# Minibinder design against a dinitrogenase iron-molybdenum cofactor biosynthesis protein

The target was the dinitrogenase iron-molybdenum cofactor biosynthesis protein from Bacillota.

Target sequence: MKIAIPVDENKAETSVCVSFGRAPYFMLYDTDNNQMDYIINTATEAQGGAGLKAAQLLVDNGADILLTVRCGQNAADVLKAANVKIYKTEYSGLNENLAAFWEGKLTLMTQFHAGFHGNQ

Starting binder sequence: SEEAQRLIAGVERRFAPLYKRNAARGQAALDRINERFERLVERNGGATARERRAYDEARERVKKRARQIEDLLEQRAAAQIKEIKRADEQ

This is the structural model for those sequences.
Amino acid sequence: MKIAIPVDENKAETSVCVSFGRAPYFMLYDTDNNQMDYIINTATEAQGGAGLKAAQLLVDNGADILLTVRCGQNAADVLKAANVKIYKTEYSGLNENLAAFWEGKLTLMTQFHAGFHGNQ
Amino acid sequence: SEEAQRLIAGVERRFAPLYKRNAARGQAALDRINERFERLVERNGGATARERRAYDEARERVKKRARQIEDLLEQRAAAQIKEIKRADEQ
């Protein structure tokens, strides 16, 4: 199982980034081997639609869980279609939110800001 | 803290209608472009390659603008939330 968290810095003692789509990094924690990896969020280079591109990046990297401060509806739709569950963070620190997730203290995110679809 | 959480909820409430307005305006612009192109096709029995390219480009400009505005709204909301969290930690 892979847990993804948007983070401000690529180090163990970092904060959760308030921005999902434009976070500089995602931390990926693989629970099968207890490996923490940081990936550069290439969606930050987008000239719009960063949240959608970040969601696709997480899906492509095999994320099963996202812990985040906030998320838009379009990104959430992509993540949910790939069976990624989205939880709301409760703390500023990366490790505090991981601990809270393991203790079952984080709740599923149910509110997402409206997004522009453009499908027509 | 409870105060910080109330302030964060306030940011989300203030930005919610801005996201919705941007989405609605973007879709309305696409609808107008689609309707104009549909009338052209009906009137002329089809569209030239140049007319189809112009249609596609007009739609892409609307999509790009709407996505850029959404990103800007997200960045502004995130900046306010980040400041609330920073002040709360002091």
């Amino acid at each position: 199982m892979k847990i993804a968290i948007p983070v401000d810095e690529n180090k163990a003692e970092t904060s959760v980034c308030v921005s999902f789509g434009r976070a500089p990094y995602f931390m990926l924690y693989d629970t099968d081997n207890n490996q923490m990896d940081y990936i550069i969020n290439t969606a930050t280079e987008a000239q719009g639609g960063a949240g959608l591109k970040a969601a696709q990046l997480l899906v492509d990297n095999g994320a099963d869980i996202l812990l985040t401060v906030r998320c838009g509806q379009n990104a959430a739709d992509v993540l949910k279609a790939a069976n990624v569950k989205i939880y709301k963070t409760e703390y500023s620190g990366l490790n505090e939110n991981l601990a809270a997730f393991w203790e079952g203290k984080l709740t599923l995110m149910t509110q997402f800001h409206a997004g522009f679809h453009g499908n027509q | 803290s409870e105060e910080a959480q109330r302030l964060i909820a306030g940011v989300e409430r203030r930005f919610a209608p801005l996201y919705k307005r941007n989405a609605a305006r973007g879709q309305a612009a696409l609808d107008r472009i689609n309707e104009r192109f549909e009338r052209l096709v009906e009137r002329n029995g089809g569209a030239t390659a140049r007319e189809r390219r112009a249609y596609d480009e007009a739609r892409e400009r609307v999509k790009k603008r709407a996505r850029q505005i959404e990103d800007l709204l997200e960045q502004r909301a995130a900046a306010q939330i980040k400041e609330i969290k920073r002040a709360d930690e002091q």

All structures, and all judgements of whether a mutation strengthened, weakened or preserved binding, were computed rather than measured.

## Contacts along the binder's two helices

Once R to L at position 59 was introduced into the starting design, which served as the baseline, the binder was predicted to bind more weakly. R59, on the second helix, had hydrogen bonded to the backbone of Q120, the target's last residue. Leucine is shorter and has no hydrogen bond donor in its side chain, which probably explains why it made no lasting contact with the target.

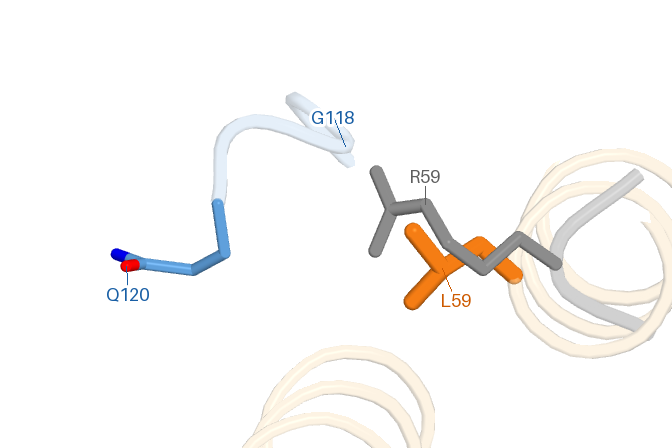
R to L at position 59, with the old side chain in gray, the new one in orange, and target G118 and Q120 in blue. Here and below, any dashes link polar atoms that lie close in one sampled model; the description keeps to bonds found in a majority of the models.

Introduced into the baseline, E to F at position 12 produced a large loss in predicted binding. E12, on the first helix, had formed a salt bridge with target R70, and the mutant could not be placed on the target with confidence. A neutral ring cannot balance an arginine's positive charge, so the missing salt bridge was a likely cause.

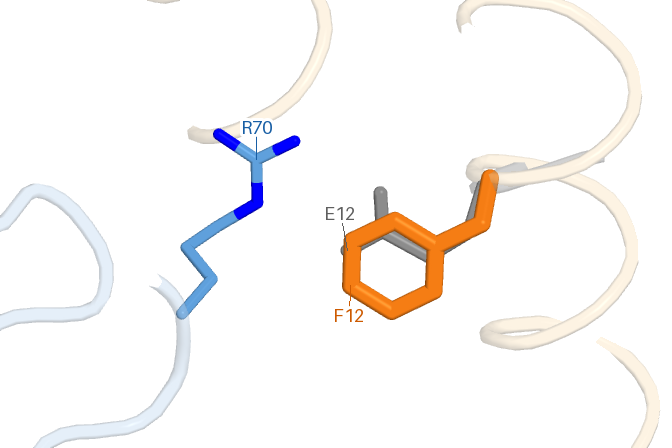
E to F at position 12, laid onto the baseline pose beside target R70.

With I to E at position 81, the design was likely a far poorer binder than the baseline, according to the prediction. I81, on the second helix, had rested against target V18 and R70, whereas the mutant had no reliable bound position. Glutamate might seem a natural neighbour for arginine, but this spot appeared to need a nonpolar surface against the valine and the arginine's hydrocarbon stem.

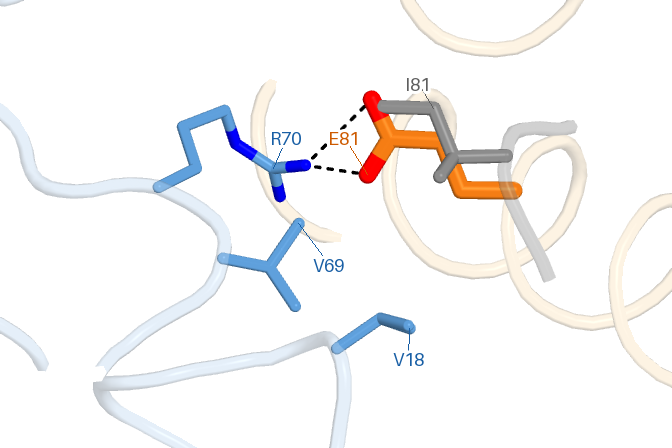
I to E at position 81, with target V18, V69 and R70.

After Y to E at position 19, the binder became much weaker in the modelling. Y19, on the first helix, had hydrogen bonded to target R70 while lying against target H113 and A114. No convincing complex emerged for the mutant, suggesting that a charge complementary to R70 could not make up for the tyrosine's ring and hydroxyl.

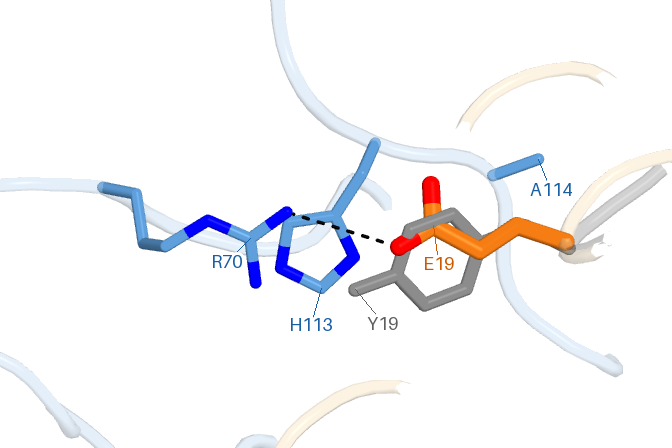
Y to E at position 19, with target R70, H113 and A114.

Changing E to H at position 74 produced a large drop in computed binding. E74, on the second helix, had both touched and hydrogen bonded to target H113, and the mutant's placement was uncertain. A flexible carboxylate can accept a hydrogen bond from a histidine, and a stiffer, mostly neutral ring may have been unable to meet H113 in the same way.

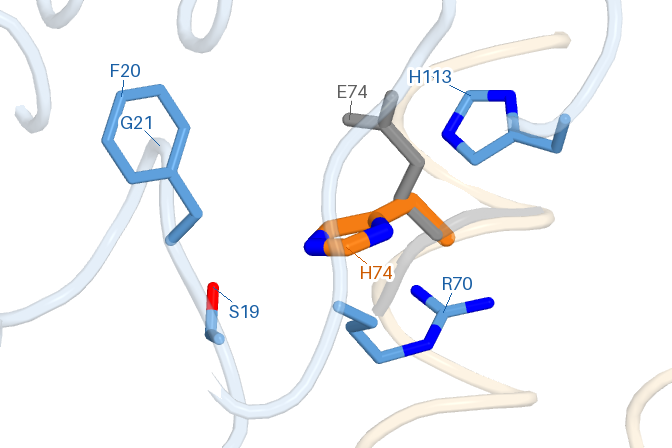
E to H at position 74, laid onto the baseline pose near target S19, R70 and H113.

## Target R70 and the C-terminal loop

Y to D at position 19 gave what was expected to be a poorer binder than the baseline. D19 still touched target A114 but lacked the tyrosine's hydrogen bond to target R70 and its packing with H113. Meanwhile, binder E74 traded its hydrogen bond to target H113 for one to target S19. Aspartate was probably too short to span the site, although the contacts did not explain why it cost less than glutamate.

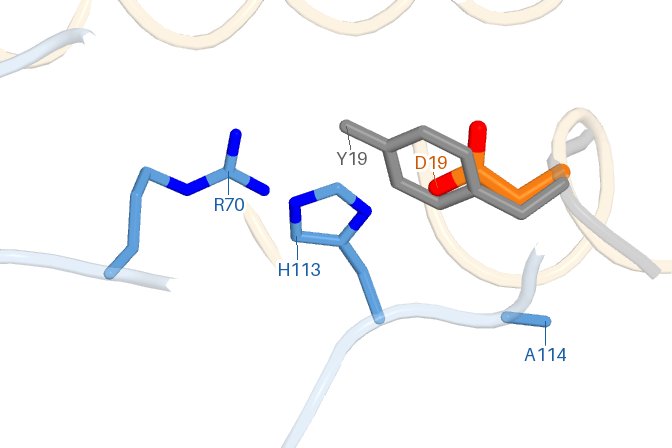
Y to D at position 19, with target R70, H113 and A114.

Once Y to W at position 19 was made, the binder was predicted to be far weaker. No dependable bound arrangement was found. Tryptophan kept an aromatic surface, but it is bulkier and lacks the hydroxyl, so it may have been unable to fit against target H113 and A114 while also engaging R70.

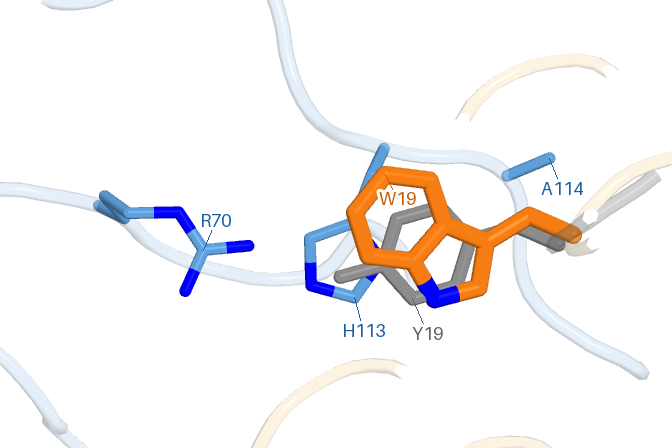
Y to W at position 19, beside target R70, H113 and A114.

Placed in the baseline, R instead of Y at position 19 produced a large loss in modelled binding. The mutant had no well-defined place on the target. Arginine would have brought a positive charge to where the tyrosine had bonded to target R70, plausibly adding repulsion to the loss of the ring.

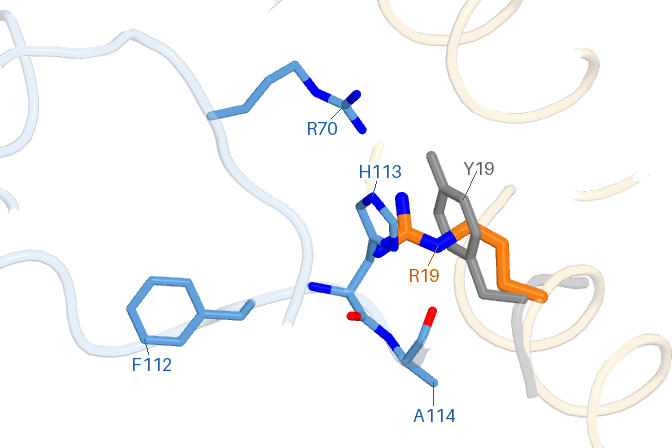
Y to R at position 19, laid onto the baseline pose with target R70, F112, H113 and A114.

K to H at position 63 was computed to give a much poorer binder than the baseline. K63, on the second helix, had leaned on target F116, and the mutant yielded no trustworthy complex. Lysine's long hydrocarbon chain can bend along an aromatic ring, and the shorter, more rigid histidine may have lacked that reach.

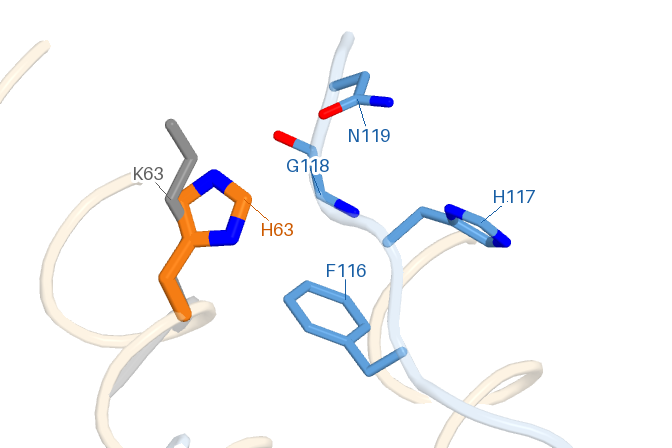
K to H at position 63, laid onto the baseline pose with target F116 through N119.

With Y to H at position 19, the binder became far weaker by prediction. Its position on the target was unresolved. Histidine is aromatic and can hydrogen bond, but it does not extend as far as tyrosine. Together with the other replacements here, this suggested that the site needed a ring against target H113 and A114 combined with a hydroxyl at the distance of R70.

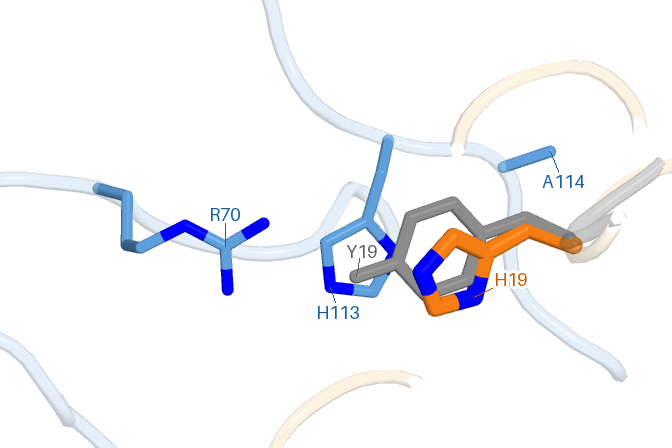
Y to H at position 19, laid onto the baseline pose with target R70, H113 and A114.

## Around target G115 and F116

Introduced into the baseline, E to N at position 70 produced a steep fall in predicted binding. Binder E70, on the second helix, had lain against target G115 and hydrogen bonded to the backbone of F116. The mutant could not be positioned reliably, perhaps because a short, neutral amide held that backbone less well than a carboxylate.

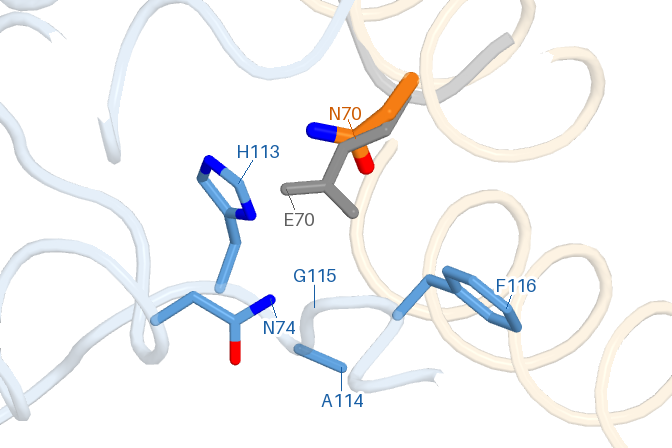
E to N at position 70, laid onto the baseline pose with target N74 and H113 through F116.

E to D at position 70 left predicted binding about on par with the baseline. D70 kept the contact with target G115 and the hydrogen bond to the F116 backbone, and it also packed against F116, while binder E74 lost its hydrogen bond to target H113. Since aspartate is about the size of asparagine, the carboxylate seemed to matter more here than length. The mutation was not carried forward.

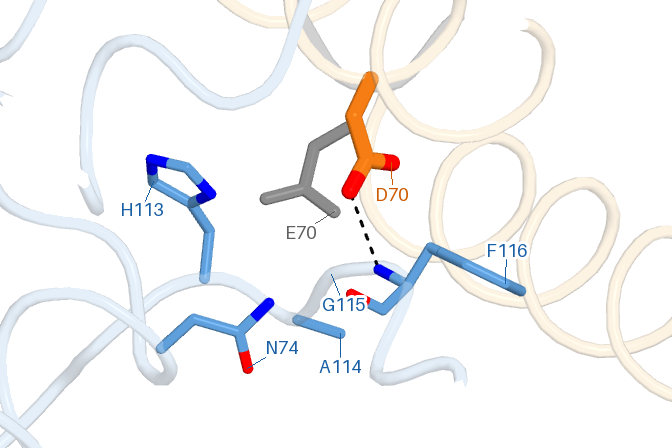
E to D at position 70, with target N74 and H113 through F116.

Once G to W at position 26 was introduced, the binder was modelled as much weaker. G26, on the first helix, had only grazed target F116, and no credible complex was obtained with tryptophan. The glycine may have been leaving room for the target's ring, which so large a side chain would have crowded.

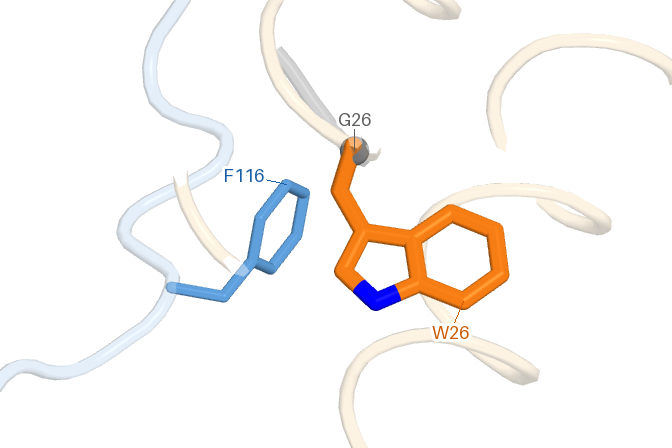
G to W at position 26, laid onto the baseline pose beside target F116.

## The target's glycine-rich stretch at G48 and G49

R to Y at position 67 produced a gain in predicted binding to the target. R67, on the second helix, had packed against target G48. Y67 kept that contact, extended across target G49, L52 and F116, and hydrogen bonded to the backbone of G118, which binder K63 now touched as well. Glycines leave the backbone open to a flat ring, and tyrosine appeared well suited to bridging this stretch and the C-terminal loop. The mutant became the new baseline.

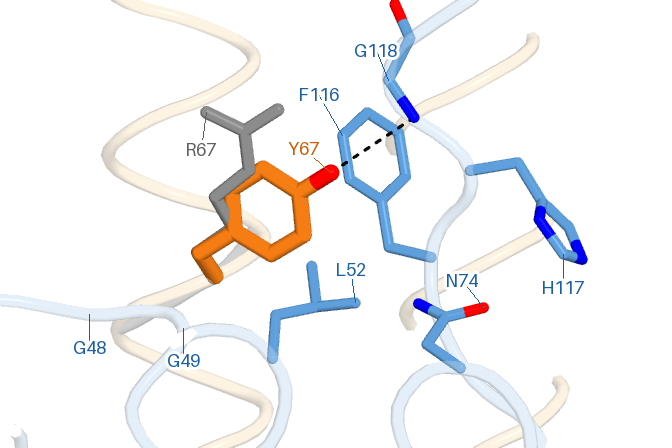
R to Y at position 67, with target residues including G48, G49, L52, F116 and G118.

D to W at position 71 was expected to make a far poorer binder than the Y67 baseline. D71, on the second helix, had formed a salt bridge with target R22, touched G48 and hydrogen bonded to the backbone of G49 and A50. The mutant's binding mode could not be established. A small carboxylate suits backbone NH groups at the start of a helix, and tryptophan probably removed those interactions while adding too much bulk.

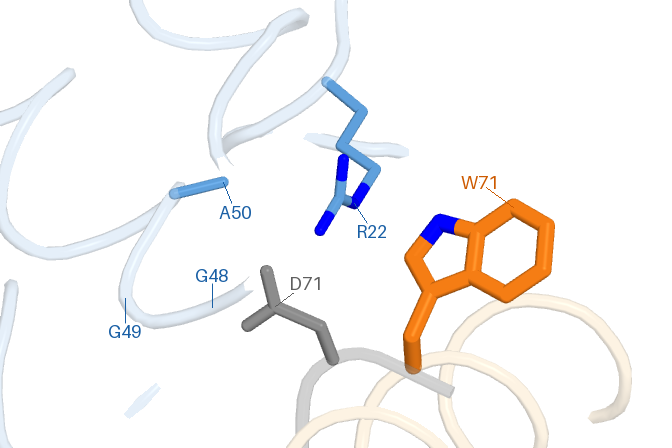
D to W at position 71, with target R22, G48, G49 and A50.

## Between target H113, R70 and S19

After E to F at position 74, the binder became much weaker in the prediction. In this baseline E74 had only brushed target R70 and H113, whereas F74 packed against H113. Binder E12 also gained packing and a hydrogen bond with H113, and binder Q27 bonded to target Q120. These added contacts did not explain the loss, though the results for both histidine and phenylalanine suggested a preference for an acidic side chain over a ring.

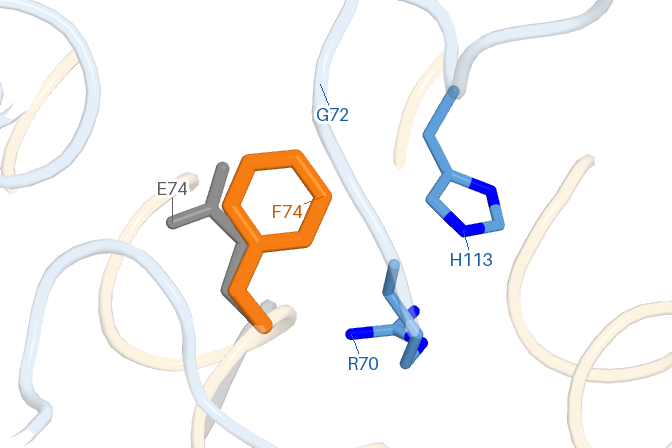
E to F at position 74, with target R70, G72 and H113.

Introduced into the baseline, A to D at position 78 produced a gain in computed binding. A78, on the second helix, had simply rested on target S19. D78 packed against target V18 and S19, hydrogen bonded to S19 and formed a salt bridge with R70. The short acidic side chain apparently reached polar partners that a methyl group could not use. This mutant, carrying both Y67 and D78, became the baseline.

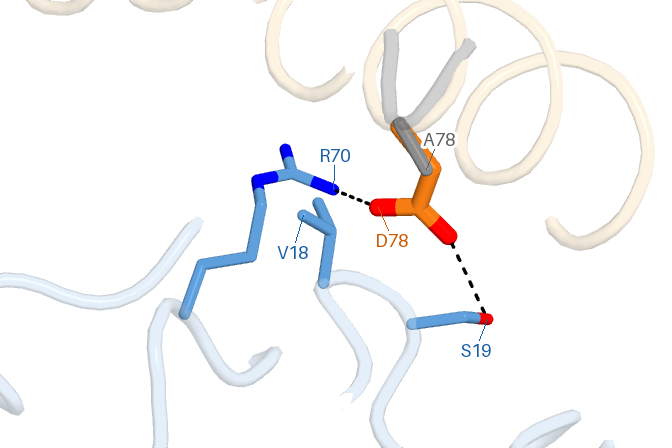
A to D at position 78, with target V18, S19 and R70.

## Binder residues flanking target F116

A to L at position 23 was predicted to give a far poorer binder than the baseline. Binder A23, on the first helix, had sat against target F116. In the mutant the binder shifted on the target, leaving L23 in only faint contact with target V18. As at position 26, there may have been too little space beside F116 for a larger side chain.

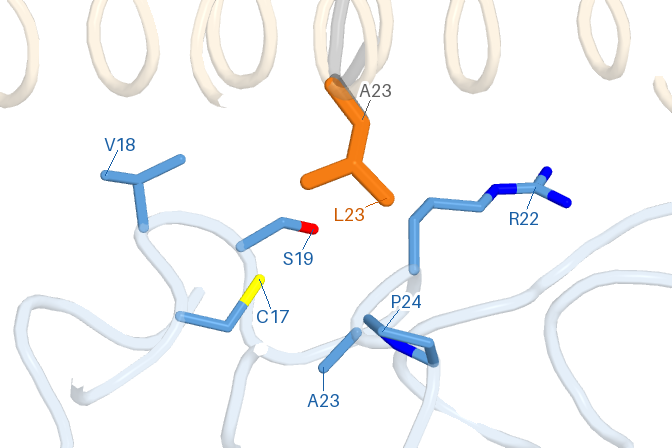
A to L at binder position 23, with the old binder laid onto the new pose near target V18, S19 and R22.

Once E to S at position 70 was introduced, the binder became weaker in the modelling. Serine lost the hydrogen bond to the target F116 backbone and only skimmed G115 and F116, and binder L30 no longer packed against F116. This fitted a preference for a carboxylate, though it remained unclear why serine did less harm than asparagine had in the starting design. E70 was retained.

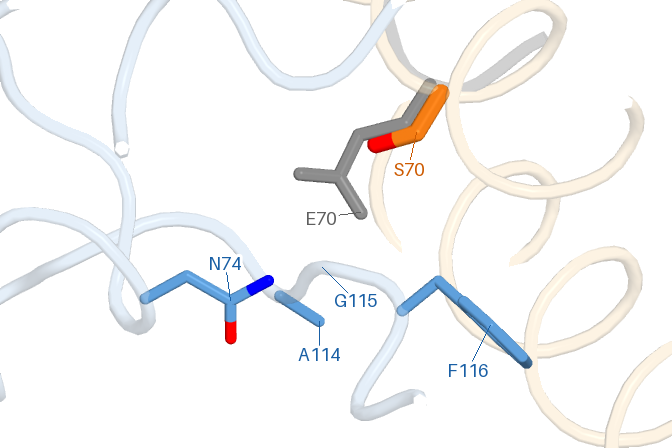
E to S at position 70, with target N74, A114, G115 and F116.

## The interface as a whole

The best design combined R to Y at position 67 with A to D at position 78. It was predicted to bind far better than the starting design, and its interface was modelled with confidence.

Final binder sequence: SEEAQRLIAGVERRFAPLYKRNAARGQAALDRINERFERLVERNGGATARERRAYDEARERVKKRAYQIEDLLEQRADAQIKEIKRADEQ

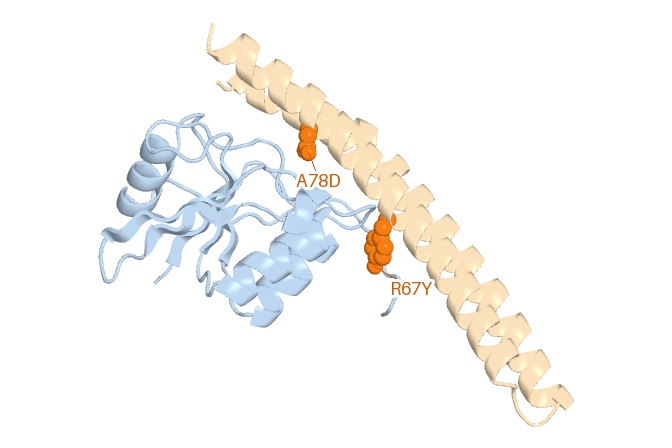
The final complex, with the target in pale blue, the binder in pale orange, and the side chains that differ from the start as orange spheres.

The predictions favored a binder that met the target's arginines and exposed backbone with acidic side chains. Binder E12 and D78 paired with target R70, and binder D71 engaged target R22 and the backbone of G49 and A50. Glutamate suited position 74, opposite target H113, while either glutamate or aspartate served at position 70, against the target F116 backbone.

They also favored tyrosine where a ring could pack and a hydroxyl could bond: at position 19, between target R70, H113 and A114, and at position 67, between the glycine-rich stretch and the C-terminal loop. Nonpolar packing came from binder I81 against target V18 and R70, and from binder A23, L30, A66 and the long chain of K63 around target F116.

The changes to avoid, by these predictions, were replacing the interface carboxylates with rings or neutral polar groups, substituting Y19, trading R59 for leucine or K63 for histidine, and adding bulk at positions 23 and 26. Nearness to target R70 was not enough to justify an acid, which was favored at position 78 but disfavored where it displaced the packing side chains at positions 19 and 81.